# Substitutions in a minibinder against a bacterial muconolactone isomerase domain-containing protein

The surface covered by this 64-residue, three-helix minibinder consisted mostly of loops, with some helix and strand. Here the target, a bacterial muconolactone isomerase domain-containing protein, offered leucines, prolines, alanines and glycines, along with lysine side chains.

Target sequence: MQFMVSINLNPEKAKAAPSKDLAEAEAQVVRGFYMDGLVRQIWVRADGSGAIILAEAESAEIAAKQLAELPLVREGILLAPEVVALAPYFGFAPRA

Starting binder: SDWRERKERVLEEFLEKMEEEGYEDADEAYDAAQEIVEEAEDPYEAFFYWILLIDFALFYISNQ

Co-folded model of the target and the binder:
């Protein structure tokens, strides 16, 4: 199943620049999730408010639990993932 | 639109800081990026700067 996941910045953790090591750890975890197929696509929201992920997992619960392991989420810089289940767009079905 | 203009401004500030300070290596590039992030007035601006600069610092050094 596919899910749209929103991960929002925690503004109370504001203005502390994440360390080089934390940034690297985050990048490596996201890369691993991409290679494993959990993360199909990731974007940052242009206003700096967080990230959006197209996730693929067996359930919303699995997606949320795995994405909560992101270093920025574990540190509280990003809030807990919010997951919405997706279905295929019906208008792309064959027309007859 | 506003996103591209904000991005260009932040990247220009980073490059100006690198030149002004004579910075050339990865640790110095990260220092320049962190200084700009710490100057942000609100948390969303700080995260926006961090998104743009932390990987750009690596890219800048790698493409010297």

All structures and binding outcomes described here were computed, not measured. Each candidate was made from the working design, the best one up to that point.

## Candidate 1: W3Y/I51T

Binder Trp3, in helix 1, rested on target Ala46, and Ile51, in helix 3, on target Val44. Modelled in complex with the target, the variant was seemingly a stronger binder, and it became the working design. Tyr3 and Thr51 kept the same partners, suggesting that smaller, more polar side chains sufficed there.

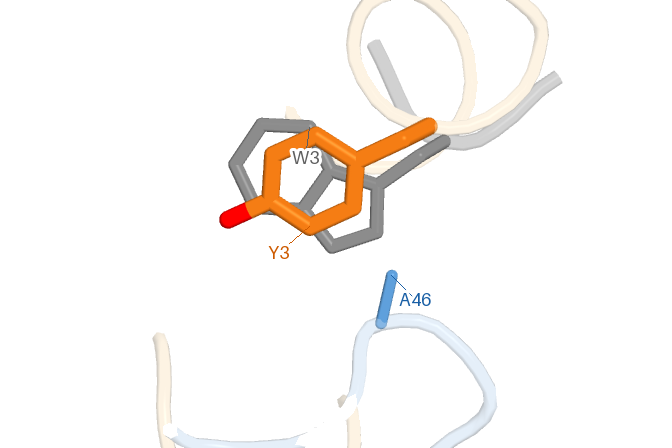
W3Y beside target Ala46, with the old side chain gray, the new one orange and the target blue. Throughout, dashed lines are the polar contacts of just the one model drawn; the discussion ignores those that don't recur across predictions.

## Candidate 2: R6Y/D27Y/F47H

Binder Arg6 (helix 1) hydrogen-bonded to the backbone of target Ala46, and Asp27 (helix 2) formed a salt bridge with target Lys20. Binder Phe47 (helix 3) covered target Leu9, Gly48, Gly50 and Leu78. In predicted binding, this was a large step backward and was discarded. No reliable pose emerged, perhaps because histidine was too polar for the leucine patch.

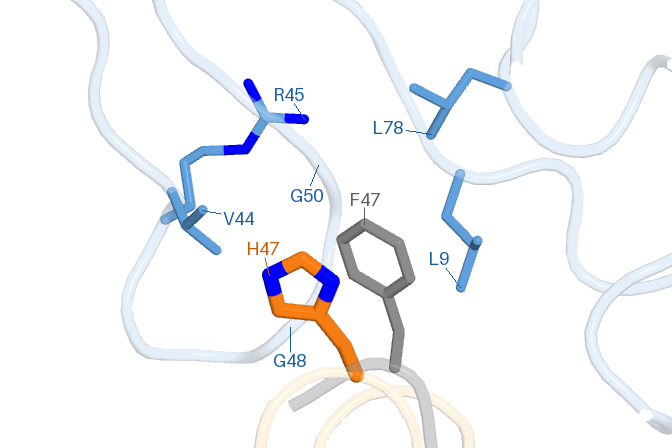
F47H overlaid on the earlier pose, near target Leu9, Gly48 and Leu78.

## Candidate 3: Y44M/F48I

In binder helix 3, Tyr44 lay against target Leu9, Pro11, Gly48 and Ser49, while Phe48 grazed target Ala46 and Gly48. The pair was likely a major setback and was dropped. The binder could not be placed confidently; flexible methionine may have been a poor replacement for a flat ring.

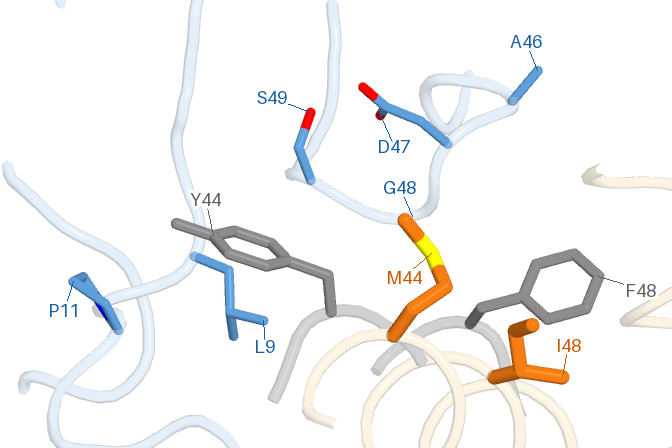
Y44M/F48I with target Leu9, Pro11, Ala46 and Gly48.

## Candidate 4: R6Q/Q34Y/F47T

Binder Arg6 bonded to the target backbone, Gln34 (helix 2) touched target Ala17, and Phe47 covered the leucine patch. Relative to the working design, these substitutions greatly weakened the predicted association and were rejected. The pose became uncertain, plausibly because threonine could not fill the ring's space.

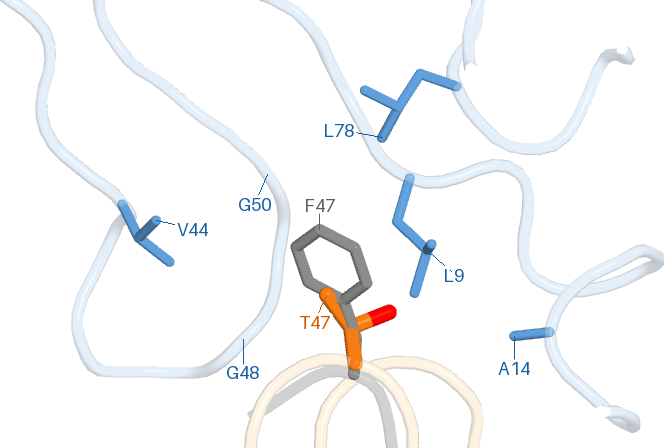
F47T overlaid on the earlier pose, near target Leu9, Val44 and Leu78.

## Candidate 5: A33V

Binder Ala33, in helix 2, had no lasting target contact. Following A33V, the target was expected to be bound better, so valine was kept. It made no steady contact either, leaving the gain unexplained, although better packing within the binder was one possibility.

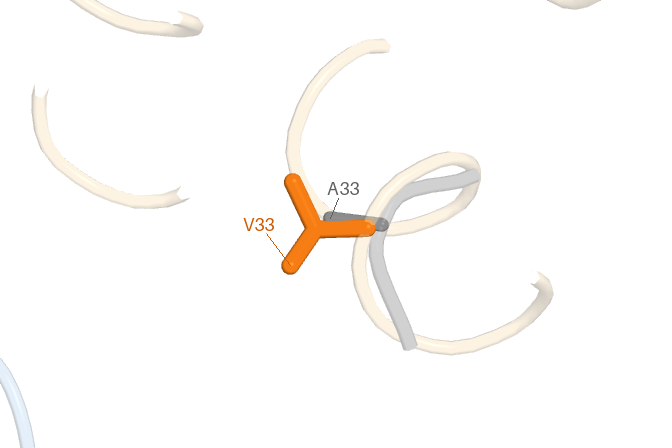
A33V, with no target residue close enough to draw.

## Candidate 6: Y44E/F47R/F48Y

Binder Tyr44 and Phe47 shared target Leu9 and Gly48, with Phe48 at the fringe. The modelled variant was seemingly a far weaker binder and was set aside. It had no dependable pose, as might follow from placing charges against a largely nonpolar surface.

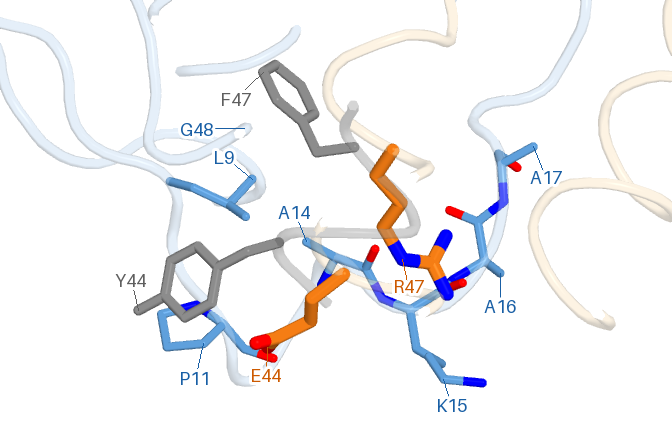
Y44E/F47R overlaid on the earlier pose, near target Leu9, Pro11 and Gly48.

## Candidate 7: V37L/P43Y/W50F

In binder helix 2, Val37 met target Ala17. In helix 3, Pro43 met target Pro11 and Ala14, and Trp50 spanned target Ala17, Pro18, Ala23 and Leu72. For computed binding, this was a long step backward, and the working design stood. No convincing complex formed. Phenylalanine may have covered too little, or the two larger residues may have crowded the loop.

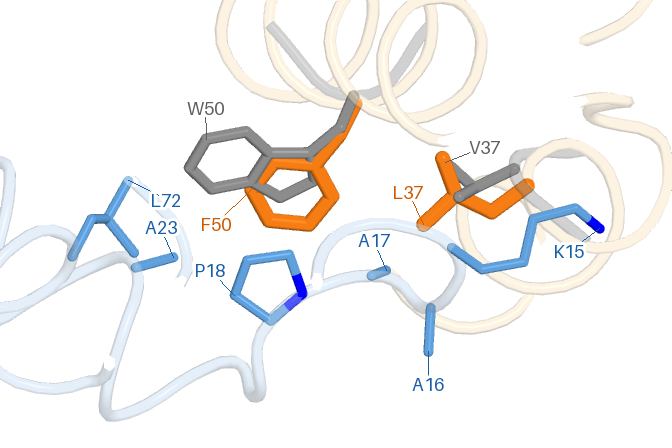
V37L/W50F overlaid on the earlier pose, near target Ala17, Pro18 and Leu72.

## Candidate 8: R6E/W50I/T51S

Binder Arg6 now only brushed target Ala46 and Asp47, Trp50 lay across the patch around target Pro18, and Thr51 touched target Val44. The combination was likely a severe setback and was not kept. Its placement was unreliable. Losing the broad indole ring was a plausible cause, though that substitution was never tried alone.

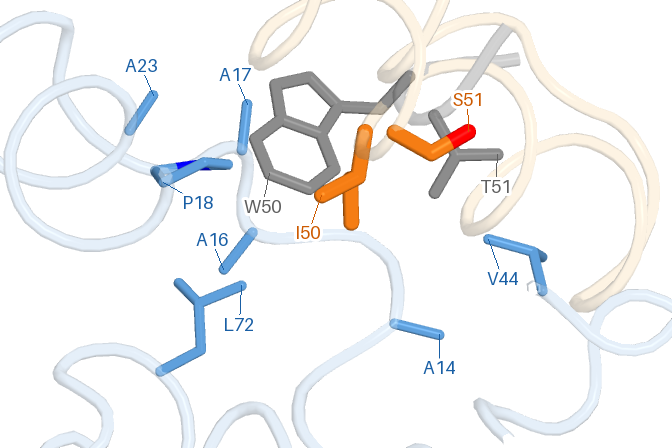
W50I/T51S with target Pro18, Ala23, Val44 and Leu72.

## Candidate 9: E21R/A26F/L58Y

Binder Glu21 (helix 1) and Leu58 (helix 3) lacked steady target contacts, and Ala26 (helix 2) just reached target Lys20. Relative to the working design, the substitutions strengthened the modelled association and were adopted. Phe26 leaned on target Lys20, Tyr58 hydrogen-bonded to target Glu24, and binder Val37 gained target Ala16. The longer aromatic side chains probably extended the interface.

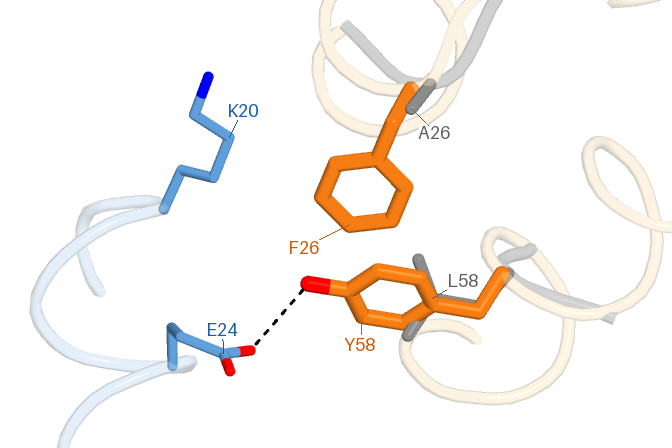
A26F/L58Y with target Lys20 and Glu24.

## Candidate 10: A32I/P43A

Binder Ala32 (helix 2) had no regular target partner, while Pro43 touched target Pro11 and Ala14. Following A32I/P43A, the target was expected to be bound about as well as before, and neither was retained. Ala43 kept only target Pro11, and binder Tyr30 lost target Ser19, suggesting that the lost contacts mattered little.

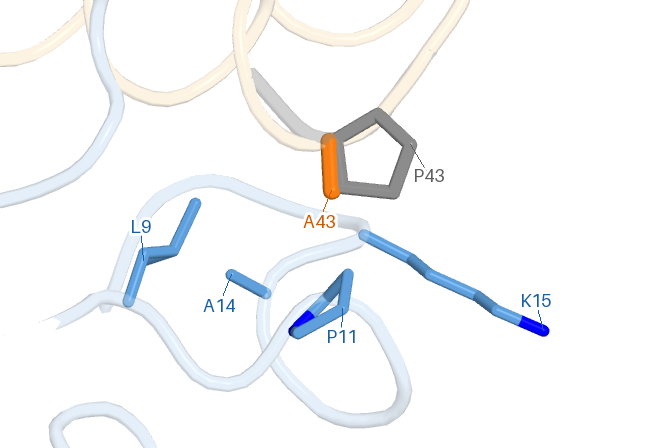
P43A with target Pro11 and Ala14.

## Candidate 11: L11K/Y49R

Neither binder Leu11 (helix 1) nor Tyr49 (helix 3) consistently touched the target. In the modelled complex, the variant was seemingly a stronger binder, and it was carried forward. Lys11 and Arg49 also stayed out of steady contact, so the interface offered no explanation.

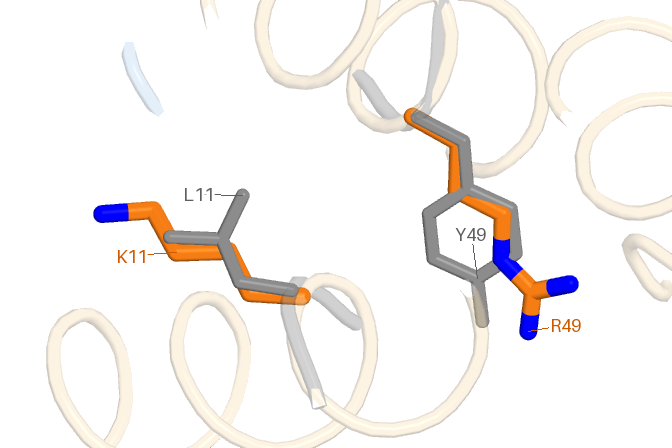
L11K/Y49R, with no target residue close enough to draw.

## Candidate 12: V33A/D55G

Binder Val33 and Asp55 (helix 3) had no persistent target partners. In predicted binding, this was a step backward and was rejected. The new residues had none either, but elsewhere the binder gained contacts with target Pro18 and Ala23 and lost some with Ala14, Ala16 and Ala17. Undoing A33V probably contributed, and glycine may have loosened the helix.

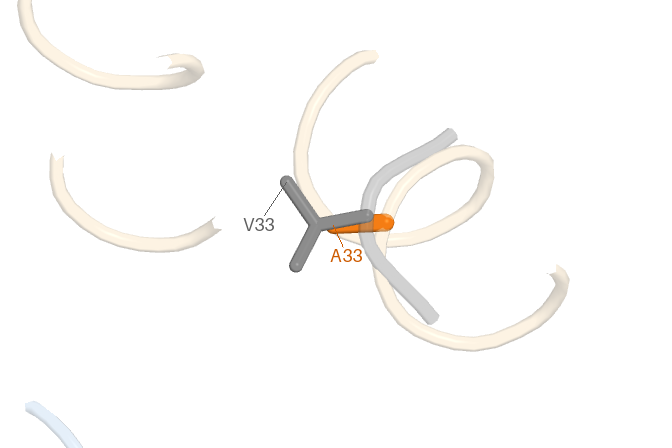
V33A, with no target residue near enough to show.

## Candidate 13: F47L/I54Q

Binder Phe47 covered its leucine and glycine patch, while Ile54 (helix 3) skimmed target Ala23. The pair was likely a large setback and was discarded. Gln54 still skimmed that alanine, but Leu47 lost target Gly50 and Leu78, and contacts shifted elsewhere. Hydrophobicity without the ring's reach seemed insufficient.

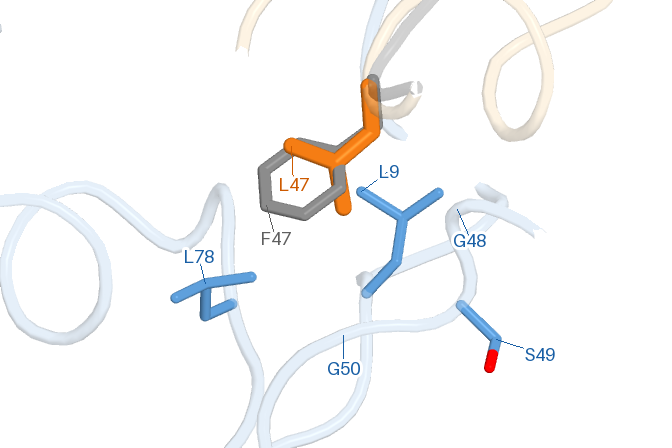
F47L with target Leu9, Gly48, Gly50 and Leu78.

## Candidate 14: V37A/Y44D

Binder Val37 touched target Ala16 and Ala17, and Tyr44 lay across the loops bearing target Pro11 and Gly48. Relative to the working design, the pair sharply weakened the computed association and was dropped. No trustworthy pose remained, possibly because short, charged aspartate could not replace the ring's packing.

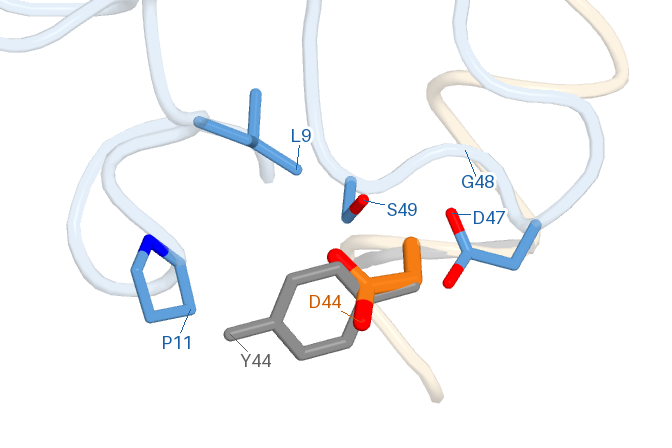
Y44D overlaid on the earlier pose, near target Leu9, Pro11 and Asp47.

## Candidate 15: A32I/V37A/E38D

Along binder helix 2, Ala32 lacked a steady partner, Val37 met target Ala16 and Ala17, and Glu38 grazed target Ala16. Following these substitutions, the target was predicted to be bound better, and all were kept.

Ala37 scarcely reached target Ala17, but Asp38 hydrogen-bonded to that residue's backbone, as binder Gln34 did to the backbone of target Pro18. Binder Asp27 and Tyr30 gained packing against target Lys20 and Ala23, respectively, while Pro43 lost target Ala14. Shorter side chains may have let the loop settle closer. The result also pointed to Y44D as the previous candidate's problem.

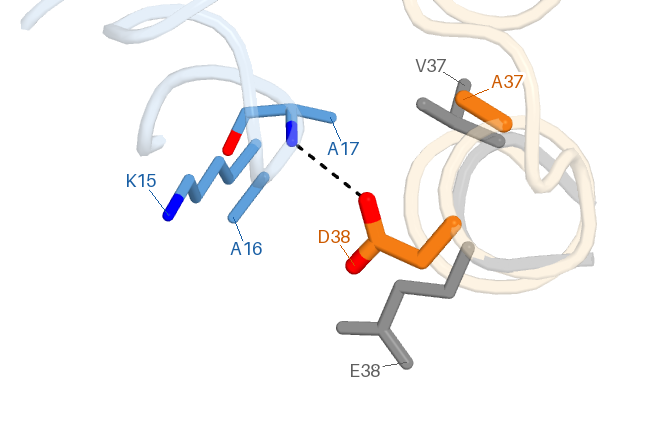
V37A/E38D with target Lys15, Ala16 and Ala17.

## Candidate 16: Y3V/Y30L/Y44S

Binder Tyr3 touched target Ala46, and Tyr44 bridged its two loops. Binder Tyr30 (helix 2) hydrogen-bonded to the backbone of target Pro18 and lay along target Ser19, Lys20 and Ala23. The modelled variant was seemingly a much weaker binder and was rejected. Its pose was unresolved, probably because so much aromatic surface disappeared at once.

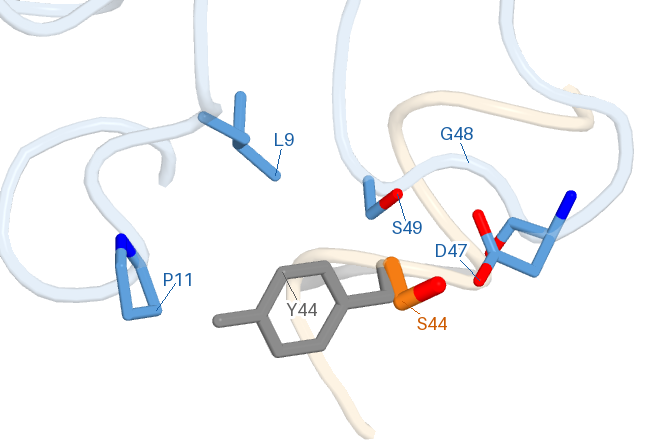
Y44S overlaid on the earlier pose, near target Leu9, Pro11 and Ser49.

## Candidate 17: I61L

Binder Ile61, late in helix 3, made no sustained target contact. In predicted binding, I61L was neither a clear gain nor a loss, and isoleucine stayed. Leucine made no sustained contact either, consistent with a conservative change outside the interface.

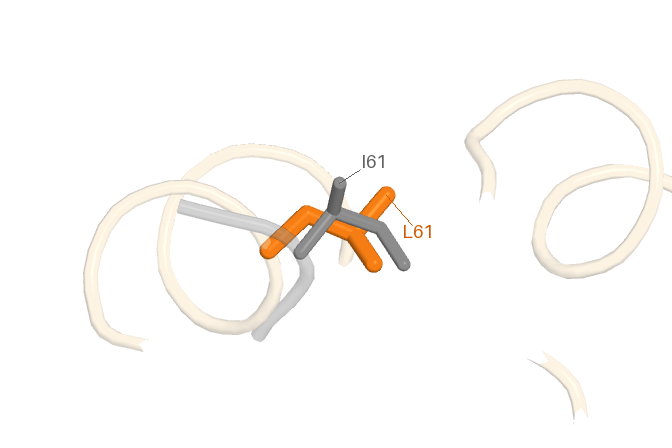
I61L, with no target residue near enough to show.

## The final design

Candidate 15 was the best overall, with far better predicted binding than the start. It carried W3Y/L11K/E21R/A26F/A32I/A33V/V37A/E38D/Y49R/I51T/L58Y, and its interface was modelled with confidence.

Final binder: SDYRERKERVKEEFLEKMEERGYEDFDEAYDIVQEIADEAEDPYEAFFRWTLLIDFAYFYISNQ

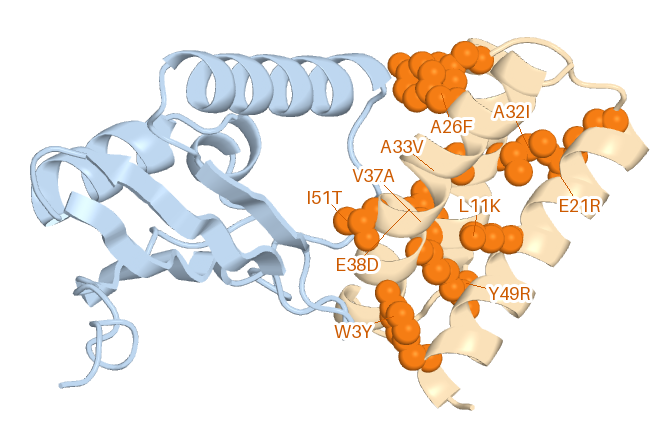
The final complex, with the target pale blue, the binder pale orange and the substituted side chains as orange spheres.

## What this target wanted from a binder

The predictions favored large aromatics on binder helix 3: Tyr44 against target Leu9 and Pro11, Phe47 reaching target Gly50 and Leu78, and Trp50 over target Pro18, Ala23 and Leu72. Every candidate that replaced one of these rings fared far worse, although each carried other substitutions too.

On binder helix 2, they favored hydrogen bonds from Tyr30, Gln34 and Asp38 to the backbone of target Ala17 and Pro18, alongside a small residue at binder position 37. Aromatic Phe26 and acidic Asp27 suited target Lys20. At the binder's edges, Tyr3 and Thr51 supplied packing, while Tyr58 arrived with a gain but its hydrogen bond was not evident in the final model. Binder Val33 and the Lys11/Arg49 pair were favored without steady target contact.

The changes to avoid, by these predictions, were smaller or charged residues at binder positions 44, 47 and 50 and, less certainly, loss of Tyr30 or a glycine within helix 3.